Designing a minibinder against Cellulomonas RsbW

The chemical problem at this site on the serine/threonine-protein kinase RsbW from Cellulomonas was that greasy and charged side chains lay close together. Its helices presented leucine, isoleucine and valine among several glutamates, with a methionine- and proline-containing loop nearby. A binder had to cover nonpolar surface without stranding charges away from water. All structures and binding outcomes here came from computational prediction, and none was measured.

Target sequence: MPPDVRVRVPLDGDDAAGALGRVHAALTELWRAAPDVAEVDRIAVETAVVEVAGNVVEHGADGLWHGGGLEVRVDADAVVALLDHDGPVPVIDMDAPMPGVEAESGRGLPLTRVLVRLELGPHDGGVRWSLTRPRHP

Starting binder sequence: MSKEEFVEARLDEIYEELRALFPKEFRYVARKVRALFRELVERVGEEAAVRYAPRLARRLMRRSPIYFRYRYRR

The two are predicted to dock like this:
């Protein structure tokens, strides 16, 4: 069954808790609409999406990153999340190793890179984060 | 000891720590840590994954729907 199942979530505004609440609610609706996504994939996508979205909304509230929108869709072979926001492309070491026991205070990107394929680049005058989780059968 | 038996024994150790850290939220966080733990072991190794599991749990709780309900408990 190849449904074109997707959700869209605005991330802009001054209320980071509200934005993250909307993300969680939208993902709950997505999983209800796509019940054949394996539990491990749902948990991985939720963890990764919430980490990236949280970074965007928390830094946006500080005036570093502006605006934001999230789209998550379920394809036959993958779950794909696309997060767009204004501002310059962040300078992030995408090759940084997973921190050992010492790096608790980071942005959560090494964990995110374990759970999904994470790509970051310019898009339509702003920034796009692309998170791809291949699905378990 | 098989690989699966070793992983299960390490999960039991992690659960004891998770109960201490998140006694009220244990079922929520333990389910998610368990689901991700085997993949974490494959990516960073058994010893690092066990040490990282409490951090994973804290990250899961930091931005969870449950955490927003308890944000003002302090």
């Amino acid at each position: 069954m190849p449904p074109d199942v997707r959700v869209r979530v605005p991330l802009d505004g001054d209320d980071a808790a509200g934005a993250l609440g909307r993300v969680h609610a939208a993902l709950t609706e997505l999983w209800r609409a796509a019940p054949d996504v394996a539990e491990v994939d749902r948990i991985a996508v939720e963890t990764a999406v919430v980490e990236v979205a949280g970074n965007v909304v928390e830094h946006g509230a500080d005036g570093l990153w502006h605006g934001g929108g999230l789209e998550v869709r379920v394809d036959a072979d993958a779950v794909v999340a696309l997060l767009d926001h204004d501002g310059p492309v962040p300078v992030i070491d995408m090759d940084a190793p997973m921190p050992g026991v010492e790096a608790e205070s980071g942005r959560g990107l090494p964990l995110t890179r374990v759970l999904v394929r994470l790509e970051l680049g310019p898009h339509d005058g702003g920034v796009r984060w692309s998170l791809t989780r291949p699905r378990h059968p | 000891m098989s690989k699966e038996e070793f992983v299960e024994a390490r999960l039991d150790e992690i659960y004891e720590e998770l109960r201490a850290l998140f006694p009220k939220e244990f079922r929520y966080v333990a389910r998610k840590v368990r689901a991700l733990f085997r993949e974490l072991v494959e990516r960073v190794g058994e010893e690092a994954a066990v040490r990282y599991a409490p951090r994973l749990a804290r990250r899961l709780m930091r931005r969870s729907p449950i955490y927003f309900r308890y944000r003002y408990r302090r």

The 74-residue binder met the target through its second and third helices and the loop after them. Each mutant was compared with the parent sequence, meaning the best design up to that point. All substitutions were in the binder.

1. R63P/P65S was predicted to bind far more weakly, and the parent sequence stayed. In the binder's final loop, Arg63 had lain against target Leu20, Val50 and Gly54, hydrogen-bonded to His24 and Asn55, and formed salt bridges with Glu51 and Glu58. Binder Pro65 had rested on target His24. The mutant could not be placed reliably. Proline lacks arginine's reach, charge and hydrogen-bond donors, a plausible cause, although the serine may also have contributed.

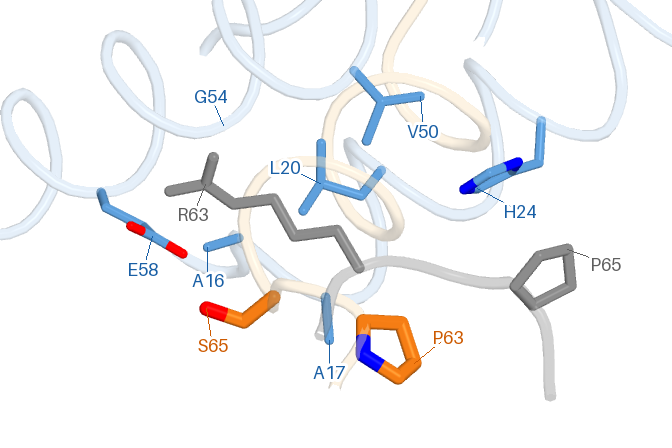
R63P/P65S overlaid on the parent pose near target Leu20, His24, Val50 and Glu58, with old side chains gray, new ones orange and target residues blue. Here and below, any dashes link polar atoms that lie close in one sampled model; a bond that most other predictions lack is treated as absent in the text.

2. K32L/L36A/V44I, all in helix 2, was also computed to be strongly unfavorable and was dropped. Binder Lys32 had paired with target Glu46 and leaned on Ile43, binder Leu36 had covered target Ile43, Ala44 and Leu115, and binder Val44 had met target Met98. No trustworthy binding mode emerged. Removing a charge partner and shrinking a nonpolar contact could each have hurt.

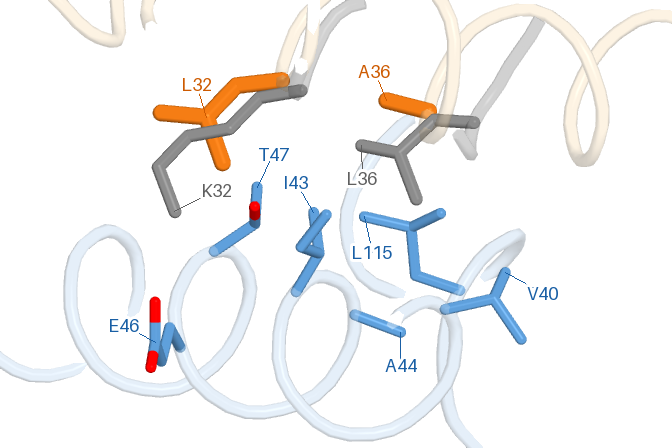
K32L/L36A with target Ile43, Ala44, Glu46 and Leu115.

3. F37L/R55Q/P65R was predicted to weaken binding and was not kept. Binder Phe37 had made no consistent target contact, but Arg55 in helix 3 had hydrogen-bonded to the backbone of target Val101, and binder Pro65 had sat on target His24. With the mutant's placement uncertain, the loss could not be assigned to any one substitution.

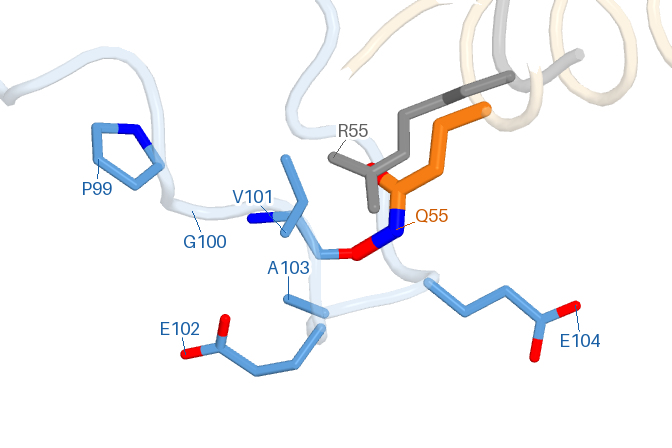
R55Q beside the target loop from Pro99 to Glu104.

4. K32E alone was predicted to bind much worse, so the parent sequence stood. Lysine suited this spot because its hydrocarbon stem could lie on target Ile43 while its amine reached target Glu46. Glutamate would replace that attraction with repulsion, the likely explanation, though the model offered no dependable complex to inspect.

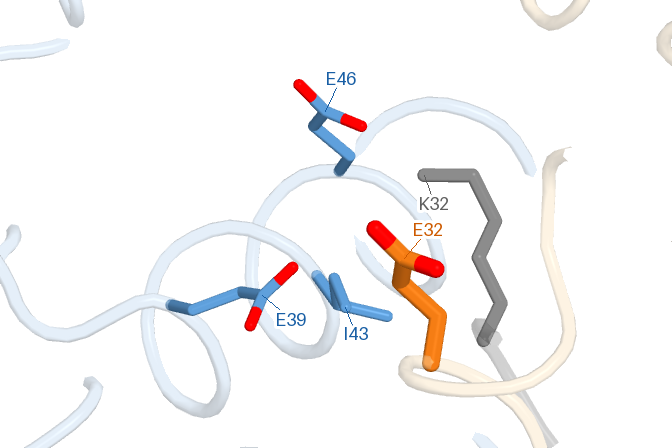
K32E overlaid on the parent pose, with target Glu39, Ile43 and Glu46.

5. R43E left predicted binding about the same and was not adopted. Binder Arg43, in helix 2, had touched target Val114 and hydrogen-bonded to its backbone. Glutamate kept the contact without the hydrogen bond. Elsewhere, binder Leu36 gained target Thr47, and binder Arg63 lost a hydrogen bond to the backbone of target Glu51. Tolerance of a charge reversal suggested that position 43 did not need a positive charge.

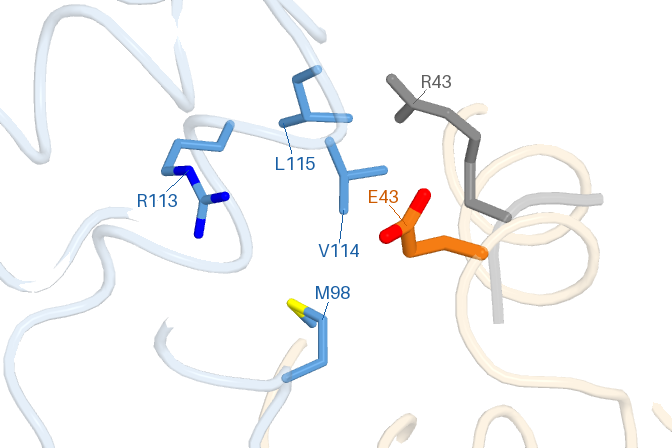
R43E with target Met98, Arg113, Val114 and Leu115.

6. With A35I, the binder was predicted to bind more tightly, and this became the parent sequence. Ala35 in helix 2 had only grazed target Val40 and Ile43, whereas isoleucine settled against both and against target Glu39. The larger nonpolar side chain probably filled space that a methyl group had left open. Binder Val44 also gained target Val114, while binder Arg43 now lay near the similarly charged target Arg133.

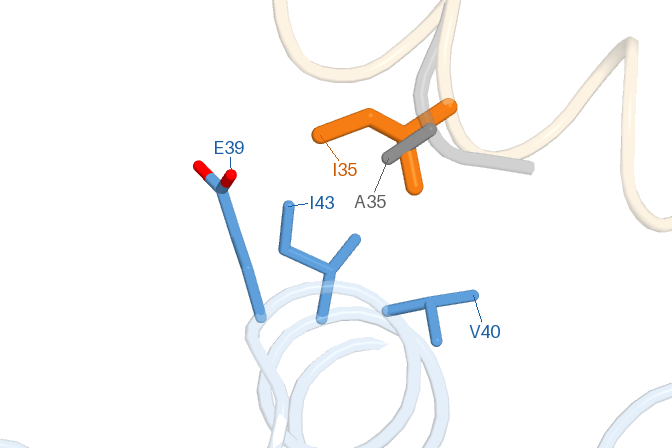
A35I with target Glu39, Val40 and Ile43.

7. I35M/A48E was predicted to bind worse, and Ile35 was retained. Methionine reached the same target residues as isoleucine, and position 48 in helix 3 only skimmed the target loop around Val101, before and after. Binder Leu40 and Val44, however, both lost target Val114. The flexible methionine may have seated helix 2 less well, but this mutant alone could not exclude an effect of the glutamate.

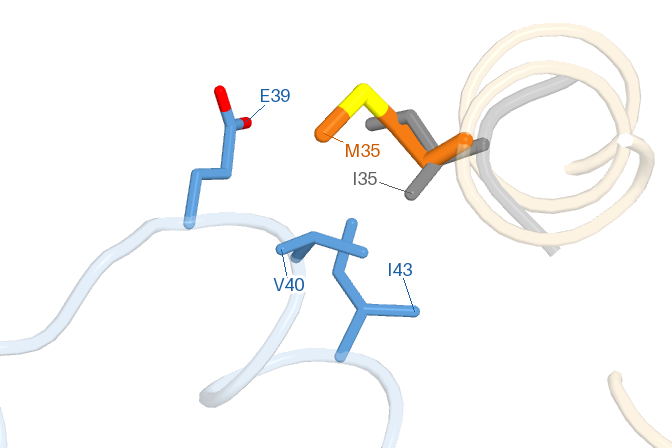
I35M with target Glu39, Val40 and Ile43.

8. R51K/L60G/R62W made little difference to computed binding and was set aside. Within helix 3, position 51 gave up target Gly100 for a faint touch on Met98, and glycine removed Leu60's marginal contact with target Thr47. The new tryptophan reached target Val50. The binder shifted, and its Arg63 lost target Gly54 and the salt bridge to Glu58, so gains and losses may have cancelled.

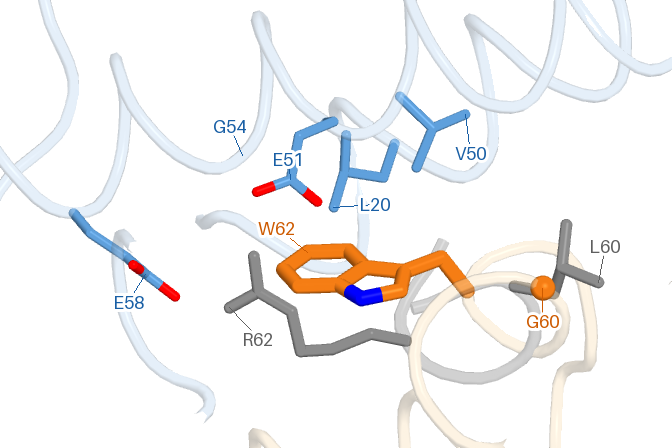
L60G/R62W, with the old binder overlaid on the new pose, near target Leu20, Val50, Glu51 and Glu58.

9. For I35V/A48E, predicted binding was essentially unchanged, and the parent sequence remained. Binder Val35 still covered target Val40 and Ile43, though not Glu39, and binder Glu48 merely brushed target Met98. Since mutant 7 also carried A48E, the comparison pointed to methionine as the liability there. Position 35 seemed to prefer the compact, beta-branched shape shared by valine and isoleucine.

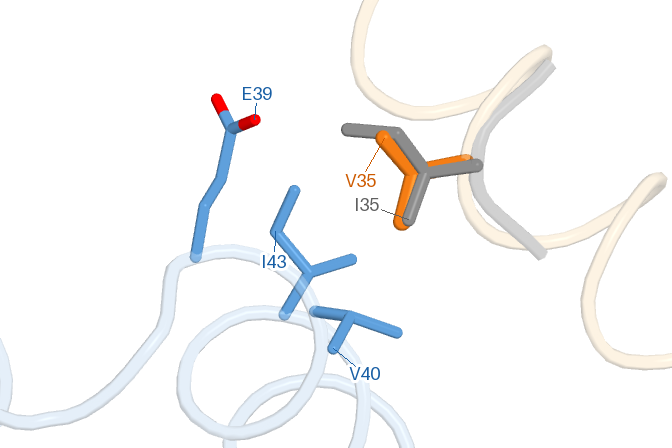
I35V with target Glu39, Val40 and Ile43.

10. R31K/L56V was computed to be unfavorable and was discarded. Lysine in helix 2 preserved Arg31's salt bridge with target Glu39, and valine in helix 3 still touched target Leu111, as Leu56 had. The contacts therefore did not explain the loss. Conservative substitutions can keep their partners and still alter the fit.

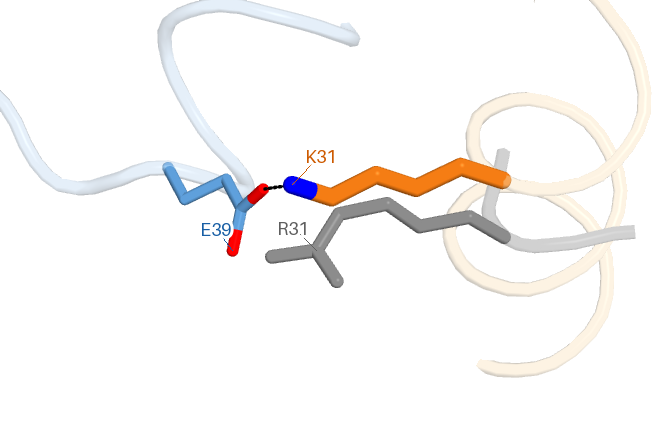
R31K with target Glu39.

11. E39K/R43Q/R55K was predicted to weaken binding sharply and went no further. Binder Glu39, in helix 2, had formed a salt bridge with target Arg133, binder Arg43 had touched target Val114, and binder Arg55 had just reached target Glu104. The mutant had no reliable docked position. A lysine facing target Arg133 was a reasonable suspect, but it was never tested alone.

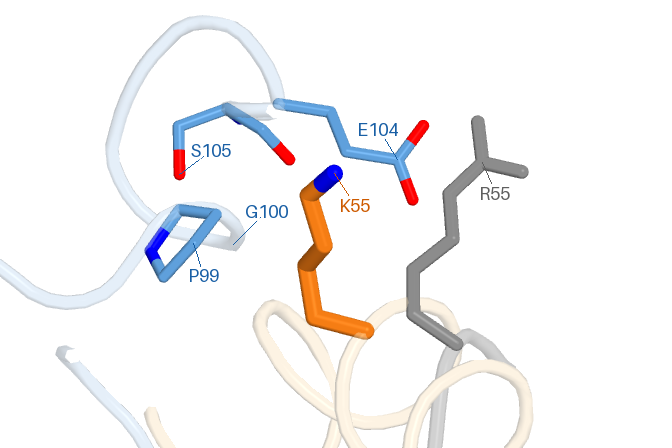
R55K overlaid on the parent pose, with target Pro99, Gly100, Glu104 and Ser105.

12. E39L/R59M/R74K was predicted to bind about as well as the parent sequence, which was kept. Binder Leu39 traded the salt bridge with target Arg133 for nonpolar contact with target Val40 and Leu115. In helix 3, methionine lay on target Leu111, whereas Arg59 had touched Gly108. The binder's last residue had no steady partner either way. The salt bridge thus appeared replaceable, perhaps because new hydrophobic contacts compensated.

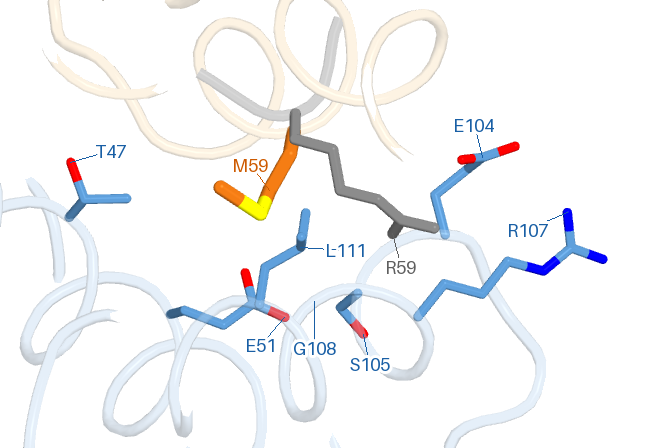
R59M with target Thr47, Glu51, Gly108 and Leu111.

13. L36H/E39W/R55K was predicted to bind far more weakly and was rejected. Binder Leu36 had sat on target Ile43 and Leu115, a poor setting for a polar histidine, and tryptophan at 39 replaced the partner of target Arg133 with a bulky ring. No credible complex was modelled to test either explanation. R55K, shared with mutant 11, also remained a possible cause.

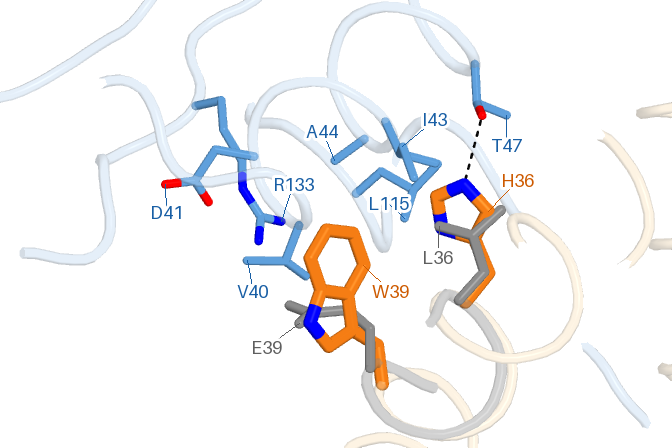
L36H/E39W with target Val40, Ile43, Leu115 and Arg133.

14. R43L/R58K/Y67R was predicted to strengthen binding, and all three substitutions entered the parent sequence. Binder Leu43 kept the contact with target Val114 without holding a positive charge near target Arg133. Binder positions 58 and 67 had no steady target contacts before or after. The binder shifted, and its Arg63 lost the salt bridge to target Glu51. A nonpolar residue beside Val114 was an appealing explanation, but the gain belonged to the set.

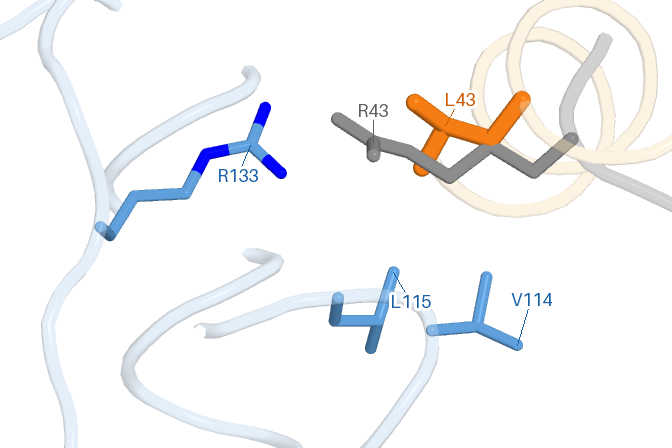
R43L with target Val114, Leu115 and Arg133.

15. Y52F/L60V was computed to be favorable and was carried forward. In helix 3, Tyr52 had contacted target Met98 and Leu111. After a shift in pose, phenylalanine nestled among target Pro99, Pro110, Leu111 and Val114. Binder Val60 gave up leucine's faint contacts, and binder Arg55 lost a salt bridge to target Glu104. Without its hydroxyl, the ring may have entered the nonpolar patch more easily, although L60V could also have helped reseat the helix.

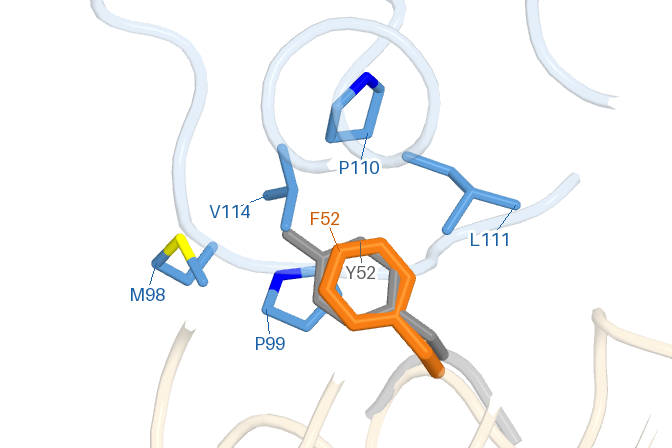
Y52F with target Met98, Pro99, Pro110, Leu111 and Val114.

16. K32D was predicted to bind more weakly, leaving the parent sequence in place. Aspartate still touched target Ile43, but the salt bridge with target Glu46 disappeared. Together with K32E, this suggested that position 32 needed to complement the target's negative charge, and that touching Ile43 was not enough.

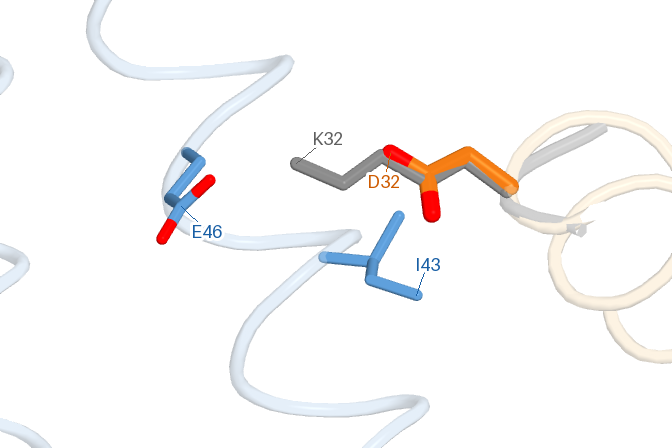
K32D with target Ile43 and Glu46.

17. R59A was predicted to bind better and became the parent sequence. Arg59 in helix 3 had formed a salt bridge with target Glu51 and lain on Leu111, whereas alanine only lightly touched target Thr47 and Leu111. Lost contacts did not explain a gain. Perhaps confining a long charged side chain cost more than the salt bridge returned, or alanine steadied the helix. Bulky, uncharged methionine had brought no gain in mutant 12, albeit alongside other substitutions.

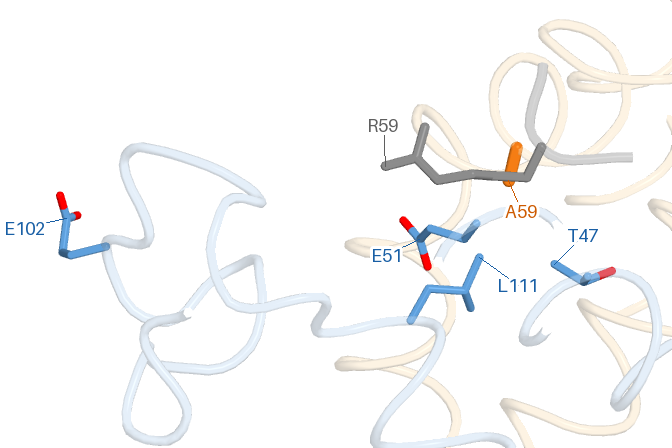
R59A with target Thr47, Glu51, Glu102 and Leu111.

The best design overall was mutant 17, carrying A35I/R43L/Y52F/R58K/R59A/L60V/Y67R. It was predicted to bind far better than the starting binder, with a confidently modelled interface.

Final binder sequence: MSKEEFVEARLDEIYEELRALFPKEFRYVARKVRILFRELVELVGEEAAVRFAPRLAKAVMRRSPIRFRYRYRR

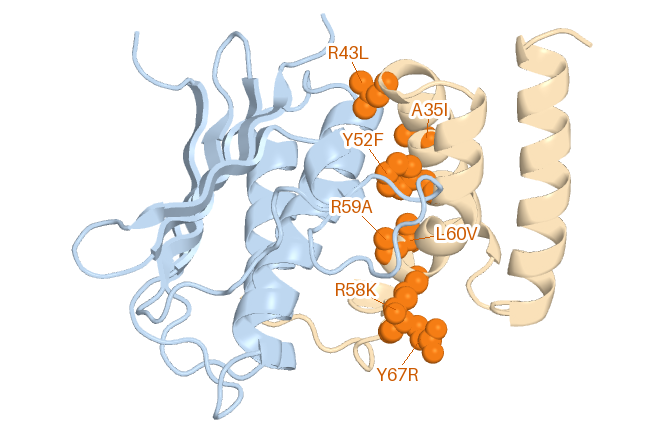
The final complex, with the target pale blue, the binder pale orange and side chains that differ from the start as orange spheres.

Taken together, the predictions favored a nonpolar core with selected charge pairs around it. On helix 2, that meant isoleucine or valine at binder position 35 against target Val40 and Ile43, with Leu36 retained against target Ile43 and Leu115. Binder Leu40, Leu43 and Val44 gathered around target Val114. On helix 3, binder Phe52 covered the target patch formed by Met98, Pro99, Pro110, Leu111 and Val114, supported by binder Leu56. Leu43 and Phe52 each arrived with other substitutions, so their individual contributions were inferred.

Among the charges, the clearest predicted preference was for binder Lys32 opposite target Glu46. The best design also kept binder Arg31 with target Glu39, binder Glu39 with target Arg133, and binder Arg63 stretched across target Leu20 and Val50 and bonded to Asn55 and Glu58. Position 59 did better with a small alanine than with a salt-bridging arginine.

The predictions argued against acidic residues at binder position 32 and probably methionine at 35. They also counselled caution over a positive charge at 39 and over replacing Leu36, Arg55, Arg63 or Pro65, although those changes were tested only in combination.